Designing a nanobody against a DUF6922 domain-containing protein from Bacteroidota

Target sequence: MQHDSGILSQFSKHLFWDIDTFELDINVHAKFIISKVIQYGNYTDWKLLVKCYGINLIVKNAQKIRELDKRTASFLAIIGEVPKASFLCYSTKPSTPKHWGF

Starting nanobody: QVQLVESGGGLVQAGGSLKVSCAASGRPVSEYTVAWFRQAPGKEREFVSGIHFADFTAYADSVKGRFTISRDNTKNTVSLQMDSLKPEDTAVYYCAANNYVNPGRLGPKDMDYWGQGTQVTVSS

Modelled complex:
Amino acid sequence: MQHDSGILSQFSKHLFWDIDTFELDINVHAKFIISKVIQYGNYTDWKLLVKCYGINLIVKNAQKIRELDKRTASFLAIIGEVPKASFLCYSTKPSTPKHWGF
Amino acid sequence: QVQLVESGGGLVQAGGSLKVSCAASGRPVSEYTVAWFRQAPGKEREFVSGIHFADFTAYADSVKGRFTISRDNTKNTVSLQMDSLKPEDTAVYYCAANNYVNPGRLGPKDMDYWGQGTQVTVSS
């Protein structure tokens, strides 16, 4: 497991531009880092992400992203060998109107 | 930097087949999404097919079931097998590449590298 903040500097700089006053931690902020790379990263960022976390952990975190792009989710579902329906972005439940329930 | 060169275009009869190839140099093609676009005279450049570095493929609705994209990492090429060709497939075919993780980045503006194109002409 990588604890060195130096590995974060190897990711593309544009991924973290909006938090440059804030030092990220590879373990604490895994969901955030995974989210940025799978949505906005390039091939080199992806290789580094897989090295840091592995496919299974990447997919497990991505499944919990409510507003994840569905094409990205489909990609991850295939490589992680999980159903698309296991991603929250596909299974967001609409609100039940109160006037229907007693 | 990757350089892309198309080959294999030509004149083919309607209903026939043709294979166009995109040869990459400078970097391994396995690091990229490589996509085919086409442009007919007076029309906008349109997406045809793409293959992501993780081997996912995408096709425009107009070519599904007729065209097959593939990658050969040993030859550093991406090919487009075009079957059941129609006159409306006549166009200059371009290969293009990006290296985004997101497989939905398949617009012309998402592409960082372009070939010079190869002409495909389908006669009726």

The site on the target is largely helical, with the aromatic residues Y43, W46 and F75, a short loop at G41 and N42, and a polar stretch around R71 and T72. The nanobody uses all three of its binding loops, or CDRs. In CDR1, E31 rests on target Y43. In CDR2, F53 lies against target Y43 and W46, while H52, A54 and F56 gather around target F75. CDR3 spans the site from target G41 and N42 to target R71 and T72.

Residues are numbered sequentially along each chain, not by an antibody scheme. All structures and outcomes here come from computer predictions assessed at the interface, and none is measured. Each mutant is made from and compared with the working design, the best so far, which is initially the starting nanobody.

1. What does A54M/G104E do, with one substitution in CDR2 and one in CDR3? Result: The mutant is predicted to bind worse. M54 keeps alanine's contact with target F75 and also reaches target W46 and I79. E104 trades glycine's backbone hydrogen bond to target R71 for a salt bridge, but sits close to the negatively charged target D69. That repulsion may outweigh the added contacts, though neither substitution is tested alone.

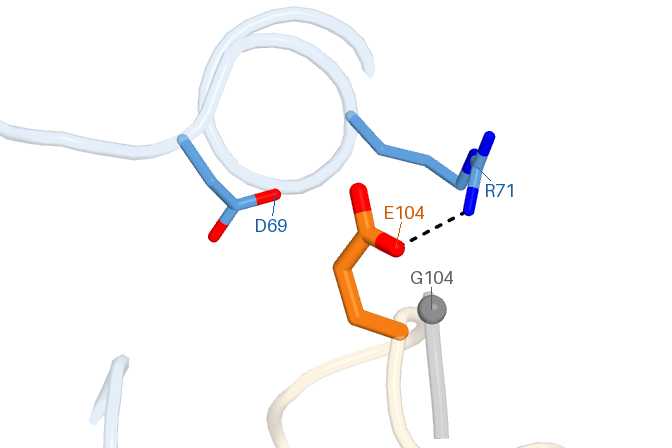
G104E beside target D69 and R71, with the old side chain gray, the new one orange and target residues blue. Each close-up shows one of several predicted models, with close polar atoms joined by dashes; the description keeps to bonds found in a majority of the models.

2. How does S30R/E31D/F53I fare in CDR1 and CDR2? Result: Predicted affinity is much lower, and no reliable binding arrangement emerges. S30 only grazes target Y43, but E31 rests against it, as does F53, which also meets target W46. Shortening the acid and removing the ring may weaken this packing.

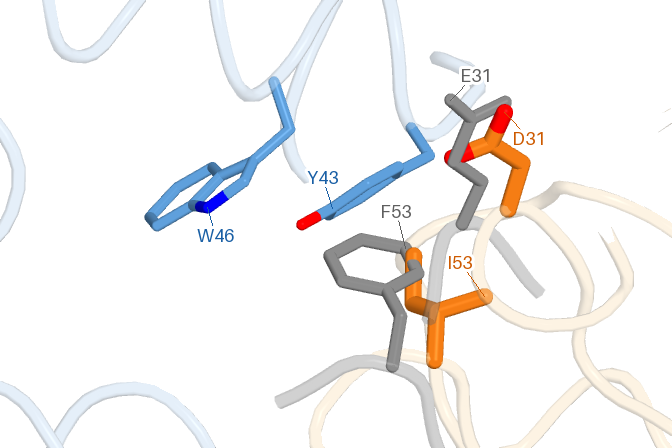
F53I and E31D with target Y43 and W46.

3. What about exchanging one ring for another at two CDR2 positions, with H52F/F56Y? Result: The pair is predicted to diminish binding sharply. Both original rings lie against target F75, and F56 also meets target I78. The mutant cannot be placed with confidence, which suggests that this patch is sensitive to ring size or polarity.

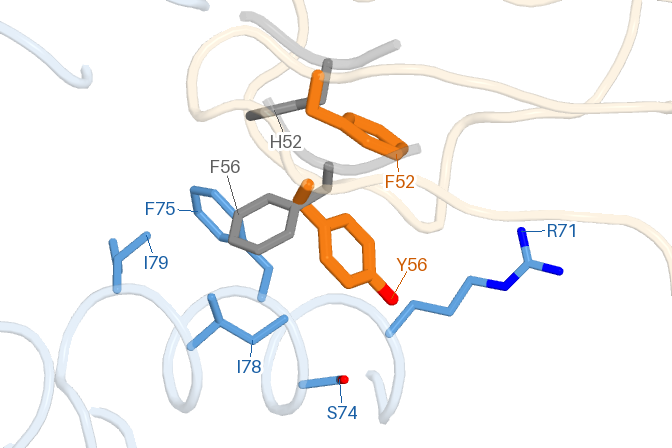
F56Y and H52F near target S74, F75 and I78.

4. What happens when S30P/A54M/N102R/P103L alters all three loops? Result: This mutant is predicted to bind far worse. In the working design, N102 hydrogen-bonds to target T72, and P103 nestles against target R71, T72 and F75. A long, charged arginine may be unable to replace that bond, but the new contacts are uncertain and no single substitution can be blamed.

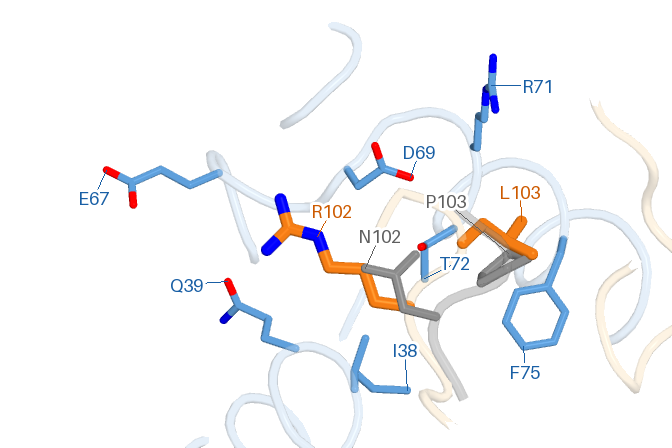
P103L and N102R near target Q39, R71, T72 and F75.

5. How does a more hydrophobic CDR1, S30L/E31F, compare? Result: Predicted affinity is far lower, with no dependable model of the complex. Phenylalanine could in principle stack on target Y43, where E31 rests, so the contacts offer no clear explanation.

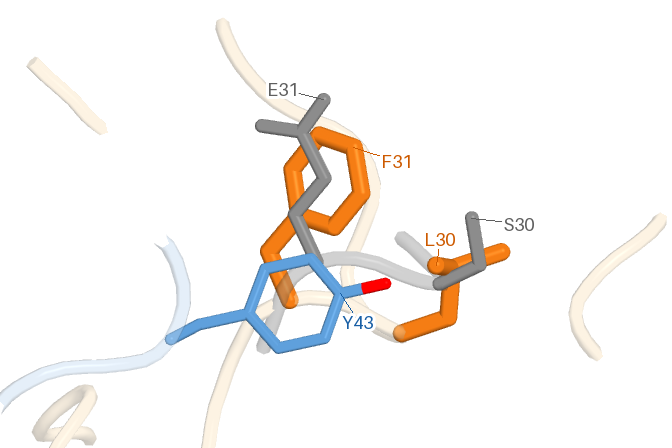
E31F and S30L beside target Y43.

6. What follows from A58L/N99D, in CDR2 and CDR3? Result: The mutant is predicted to bind better and becomes the working design. L58 brushes target R71, whereas alanine makes no lasting contact. D99, like asparagine, lies against target N42 and forms a backbone-to-backbone hydrogen bond with target Y43. Such small contact changes do not reveal which substitution helps.

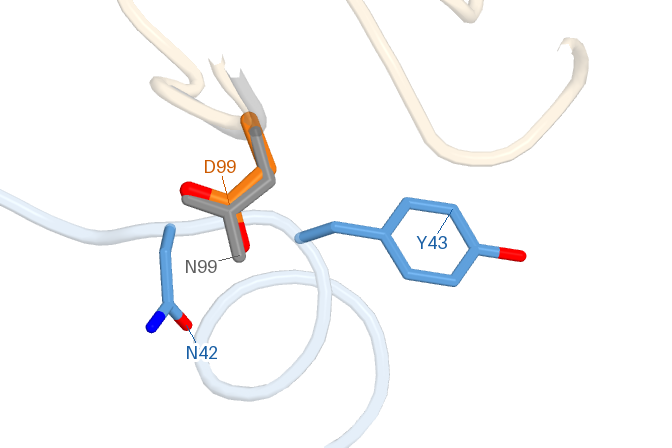
N99D with target N42 and Y43.

7. What if V101N/N102S/G104R/L106S makes CDR3 more polar? Result: The set is predicted to diminish binding greatly, and the nanobody's placement becomes uncertain. V101 ordinarily sits among target I38, G41, N42, W46 and F75. Burying a polar amide in these largely hydrophobic surroundings is one plausible cost.

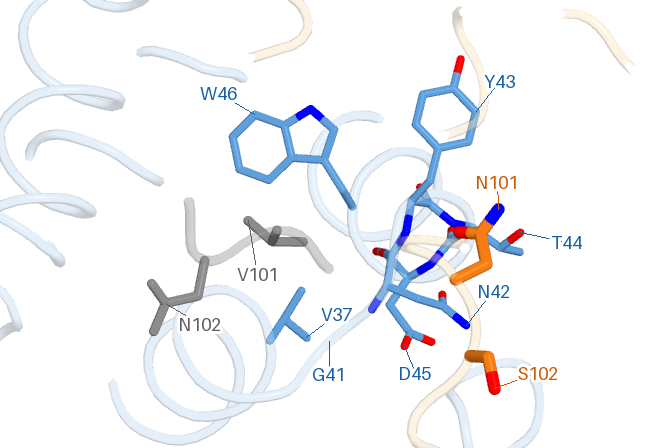
V101N and N102S, overlaid on the working design's pose, near target G41, N42 and W46.

8. Where does H52M/N102H/P103W/G104T take the design? Result: Predicted affinity is much lower. H52 and P103 both touch target F75 in the working design, and N102 bonds to target T72. Tryptophan may be too bulky here, although there is no trustworthy structure of the mutant complex to confirm it.

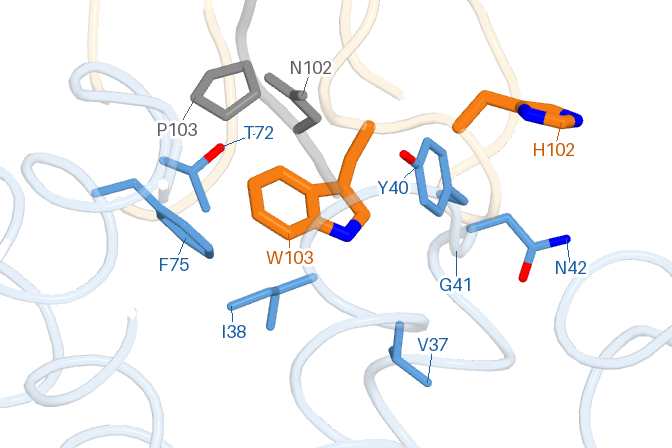
P103W and N102H, overlaid on the working design's pose, near target I38, T72 and F75.

9. What is the effect of E31M/D99I/P103V/G104D, in CDR1 and CDR3? Result: The mutant is predicted to bind far worse, and its contacts are unresolved. It replaces the side chains resting on target Y43, N42 and T72 all at once. It may also bring an acid near target D69, as mutant 1 does.

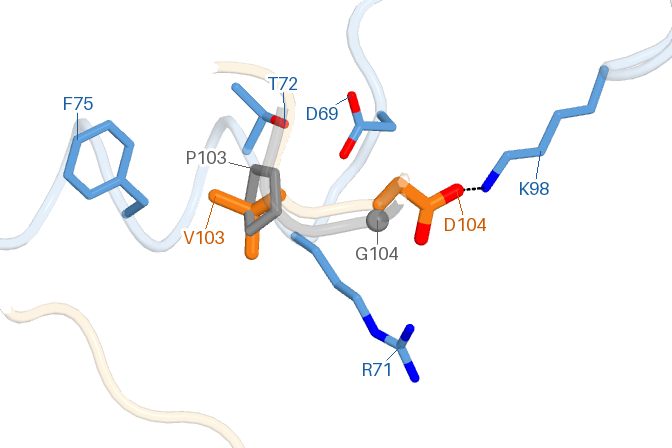
P103V and G104D with target D69, R71, T72 and F75.

10. How does F53L/A54V/F56T/G104H, mostly in CDR2, perform? Result: These substitutions are predicted to diminish binding severely, leaving no convincing bound arrangement. Between them, F53 and F56 cover target Y43, W46, S74, F75 and I78. Smaller side chains probably cannot match the broad packing of those flat rings.

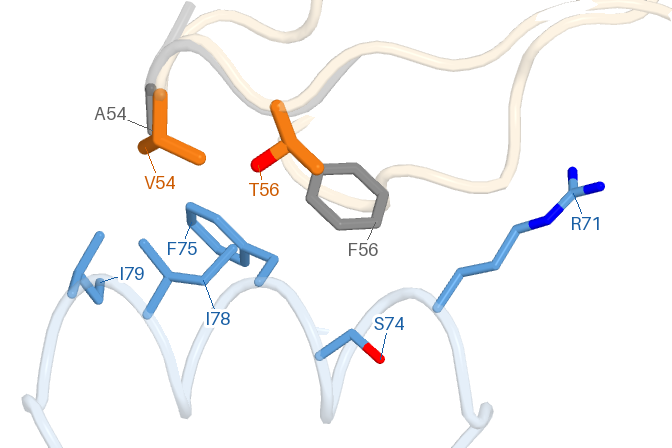
A54V and F56T, overlaid on the working design's pose, near target S74, F75 and I78.

11. What does V101T/G104E do within CDR3? Result: Predicted affinity is far lower. Threonine resembles valine in shape and adds hydrogen bonds to the backbone of target G41 and N42, but loses valine's packing against them and against target F75. E104 presses on target R71, which glycine only grazes, and again approaches target D69. The new bonds apparently fail to repay the lost packing and the charge repulsion.

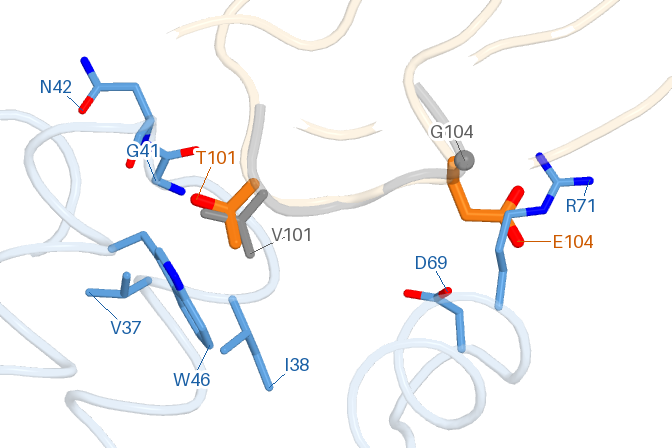
V101T and G104E with target G41, N42, W46, D69 and R71.

12. What comes of E31P/A54V/V101S/R105P, which includes two prolines? Result: The mutant is predicted to bind much worse and has no reliable placement. Serine probably underfills the space V101 occupies beside target I38 and W46, while the prolines may distort CDR1 and CDR3 by restricting their backbones.

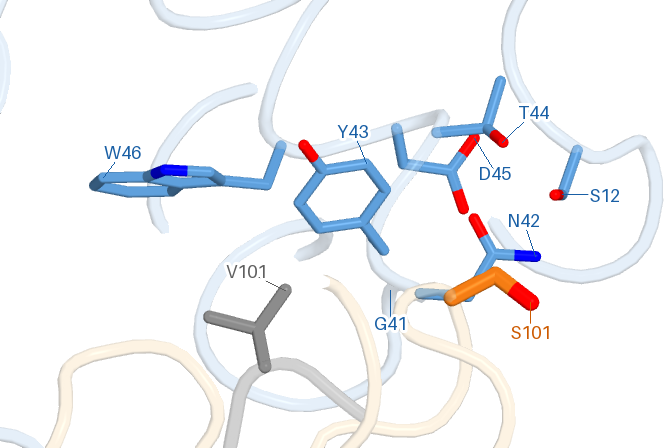
V101S, overlaid on the working design's pose, near target G41, N42 and W46.

13. How about F56I/V101H/N102Q/G104Y, across CDR2 and CDR3? Result: Predicted affinity is again much lower, and the new contacts cannot be assigned. The mutant removes the ring lying on target F75 and I78, puts a polar ring where valine meets target W46, and lengthens the amide that bonds to target T72. Any of these could contribute.

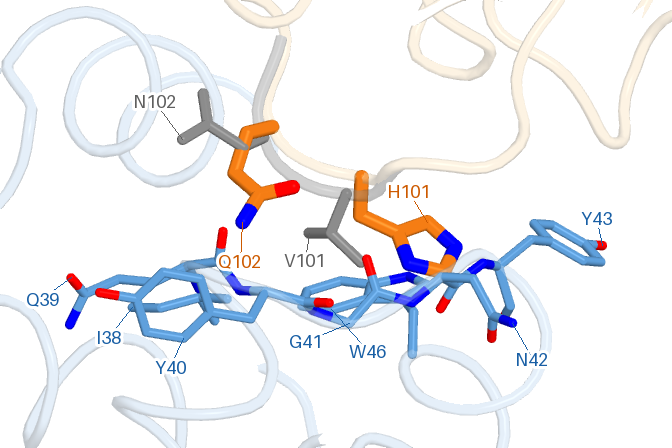
V101H and N102Q, overlaid on the working design's pose, near target I38, Q39, G41 and W46.

14. What happens when N102T/G104E/L106E adds negative charge to CDR3? Result: The combination is predicted to diminish binding. T102 preserves the hydrogen bond to target T72, and both glutamates turn glancing contacts with target R71 into salt bridges. Yet E104 is once more close to target D69, suggesting that a neighbouring like charge can cancel the benefit of a salt bridge.

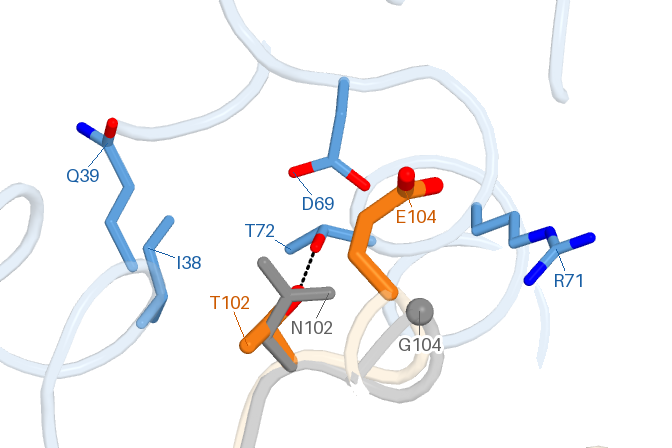
N102T and G104E with target D69, R71 and T72.

15. How does F53M/L58Y/R105P compare? Result: It is predicted to bind far worse, with no credible model of the complex. L58 and R105 only skim target R71 and Q39, respectively, whereas F53 lies against target Y43 and W46. Losing that ring is a likely cost, though proline could also reshape CDR3.

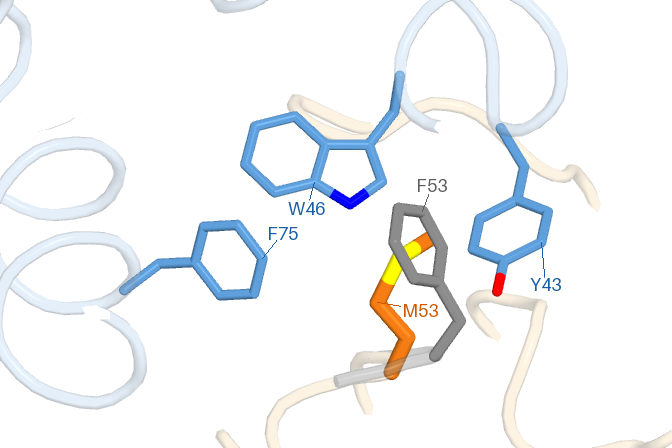
F53M with target Y43, W46 and F75.

16. What does the CDR3 pair D99P/R105H bring? Result: Predicted affinity is lower. P99 keeps both the contact with target N42 and the backbone hydrogen bond to target Y43, and H105 loses only a faint touch on target Q39. The contacts do little to explain the decline.

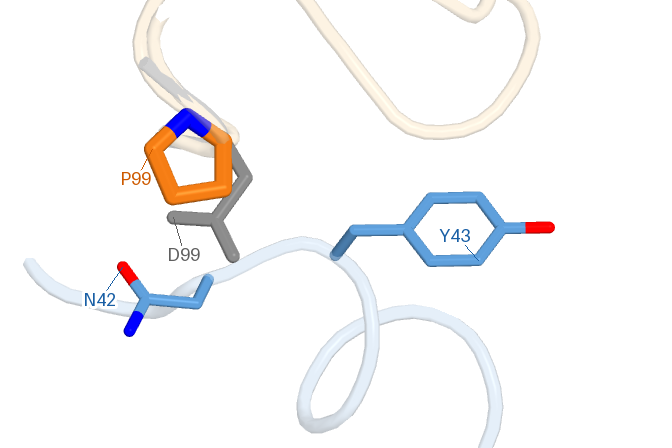
D99P beside target N42 and Y43.

17. What if D99E/N102F enlarges two CDR3 side chains? Result: The pair is predicted to diminish binding greatly, and the bound arrangement is uncertain. Glutamate keeps the charge of D99 beside target N42, but phenylalanine cannot make the side-chain hydrogen bond that N102 offers target T72. That may be the larger loss.

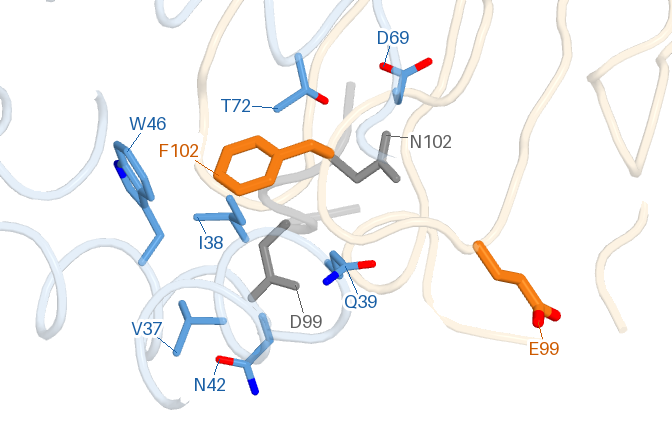
N102F and D99E near target Q39, N42 and T72.

18. How does T57S/V101I/P103L fare in CDR2 and CDR3? Result: It is predicted to boost binding and becomes the working design. I101 keeps the backbone bond to target G41 and gives up contact with target F75 while reaching target V37 and D45. L103 retains proline's packing and adds a backbone hydrogen bond to target T72. Nearby, N102 gains a bond to the backbone of target Q39, and the G104 backbone gains one to target D69. Position 57 has no stable contact before or after, so a better-seated CDR3 is the likely explanation. P103L also appears in mutant 4, showing that a poor combination need not rule out each of its parts.

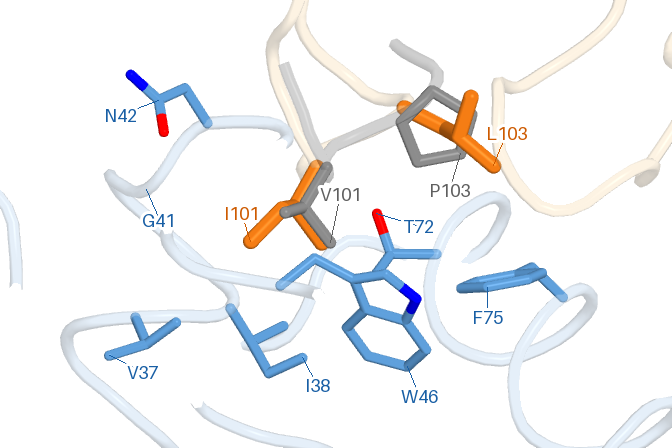
V101I and P103L with target V37, I38, W46, T72 and F75.

19. What is the effect of A54L/Y100R/G104A/R105Y in the same two loops? Result: Predicted affinity is higher, and this mutant becomes the working design. L54 keeps the contact with target F75 and extends to target W46. A104 rests against target D69 in place of glycine's backbone bond, while L103 loses its packing against target T72. R100 and Y105 touch the target only lightly. Fuller hydrophobic packing at 54 may help when the residue beside target D69 is uncharged, unlike in mutant 1, but no substitution is isolated.

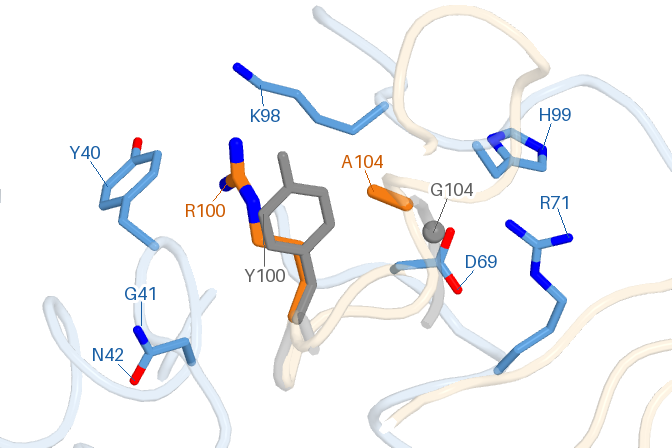
G104A and Y100R near target Y40, G41, N42 and D69.

The best design overall is mutant 19, which carries A54L/T57S/A58L/N99D/Y100R/V101I/P103L/G104A/R105Y, accumulated through mutants 6, 18 and 19. It is predicted to bind far better than the starting nanobody, and its interface is modelled with confidence.

Final sequence: QVQLVESGGGLVQAGGSLKVSCAASGRPVSEYTVAWFRQAPGKEREFVSGIHFLDFSLYADSVKGRFTISRDNTKNTVSLQMDSLKPEDTAVYYCAANDRINLAYLGPKDMDYWGQGTQVTVSS

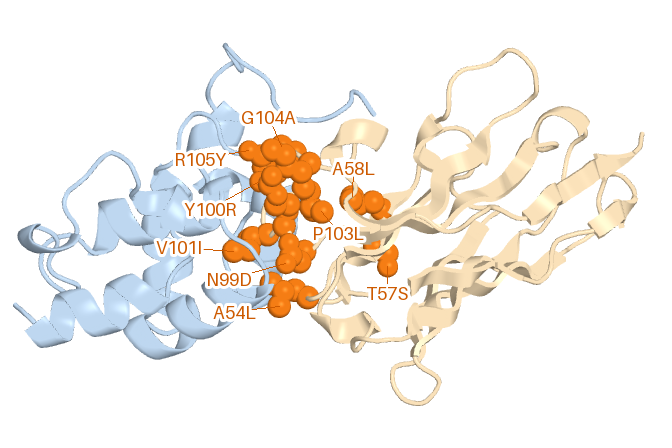
The whole final complex, with the target pale blue, the nanobody pale orange and side chains that differ from the start as orange spheres.

What, then, does this target want from a binder? The predictions favor aromatic and hydrophobic cover for target Y43, W46 and F75, supplied by H52, F53, L54 and F56 in CDR2. Alongside them, E31 rests on target Y43 and L58 on target R71. In CDR3 they favor a branched hydrophobic side chain at 101, with isoleucine in the best design, and backbone hydrogen bonds from positions 99 and 101 to target Y43 and G41. They also favor a compact hydrogen-bonding residue such as asparagine at 102, leucine at 103 against target R71 and F75, and a small, neutral residue at 104.

The predictions argue against removing the CDR2 rings, replacing E31, making position 101 polar, or placing an acid at 104 beside target D69, even when it gains a salt bridge. Because every mutant combines substitutions, these preferences are inferred from patterns across mutants and remain tentative for any single position.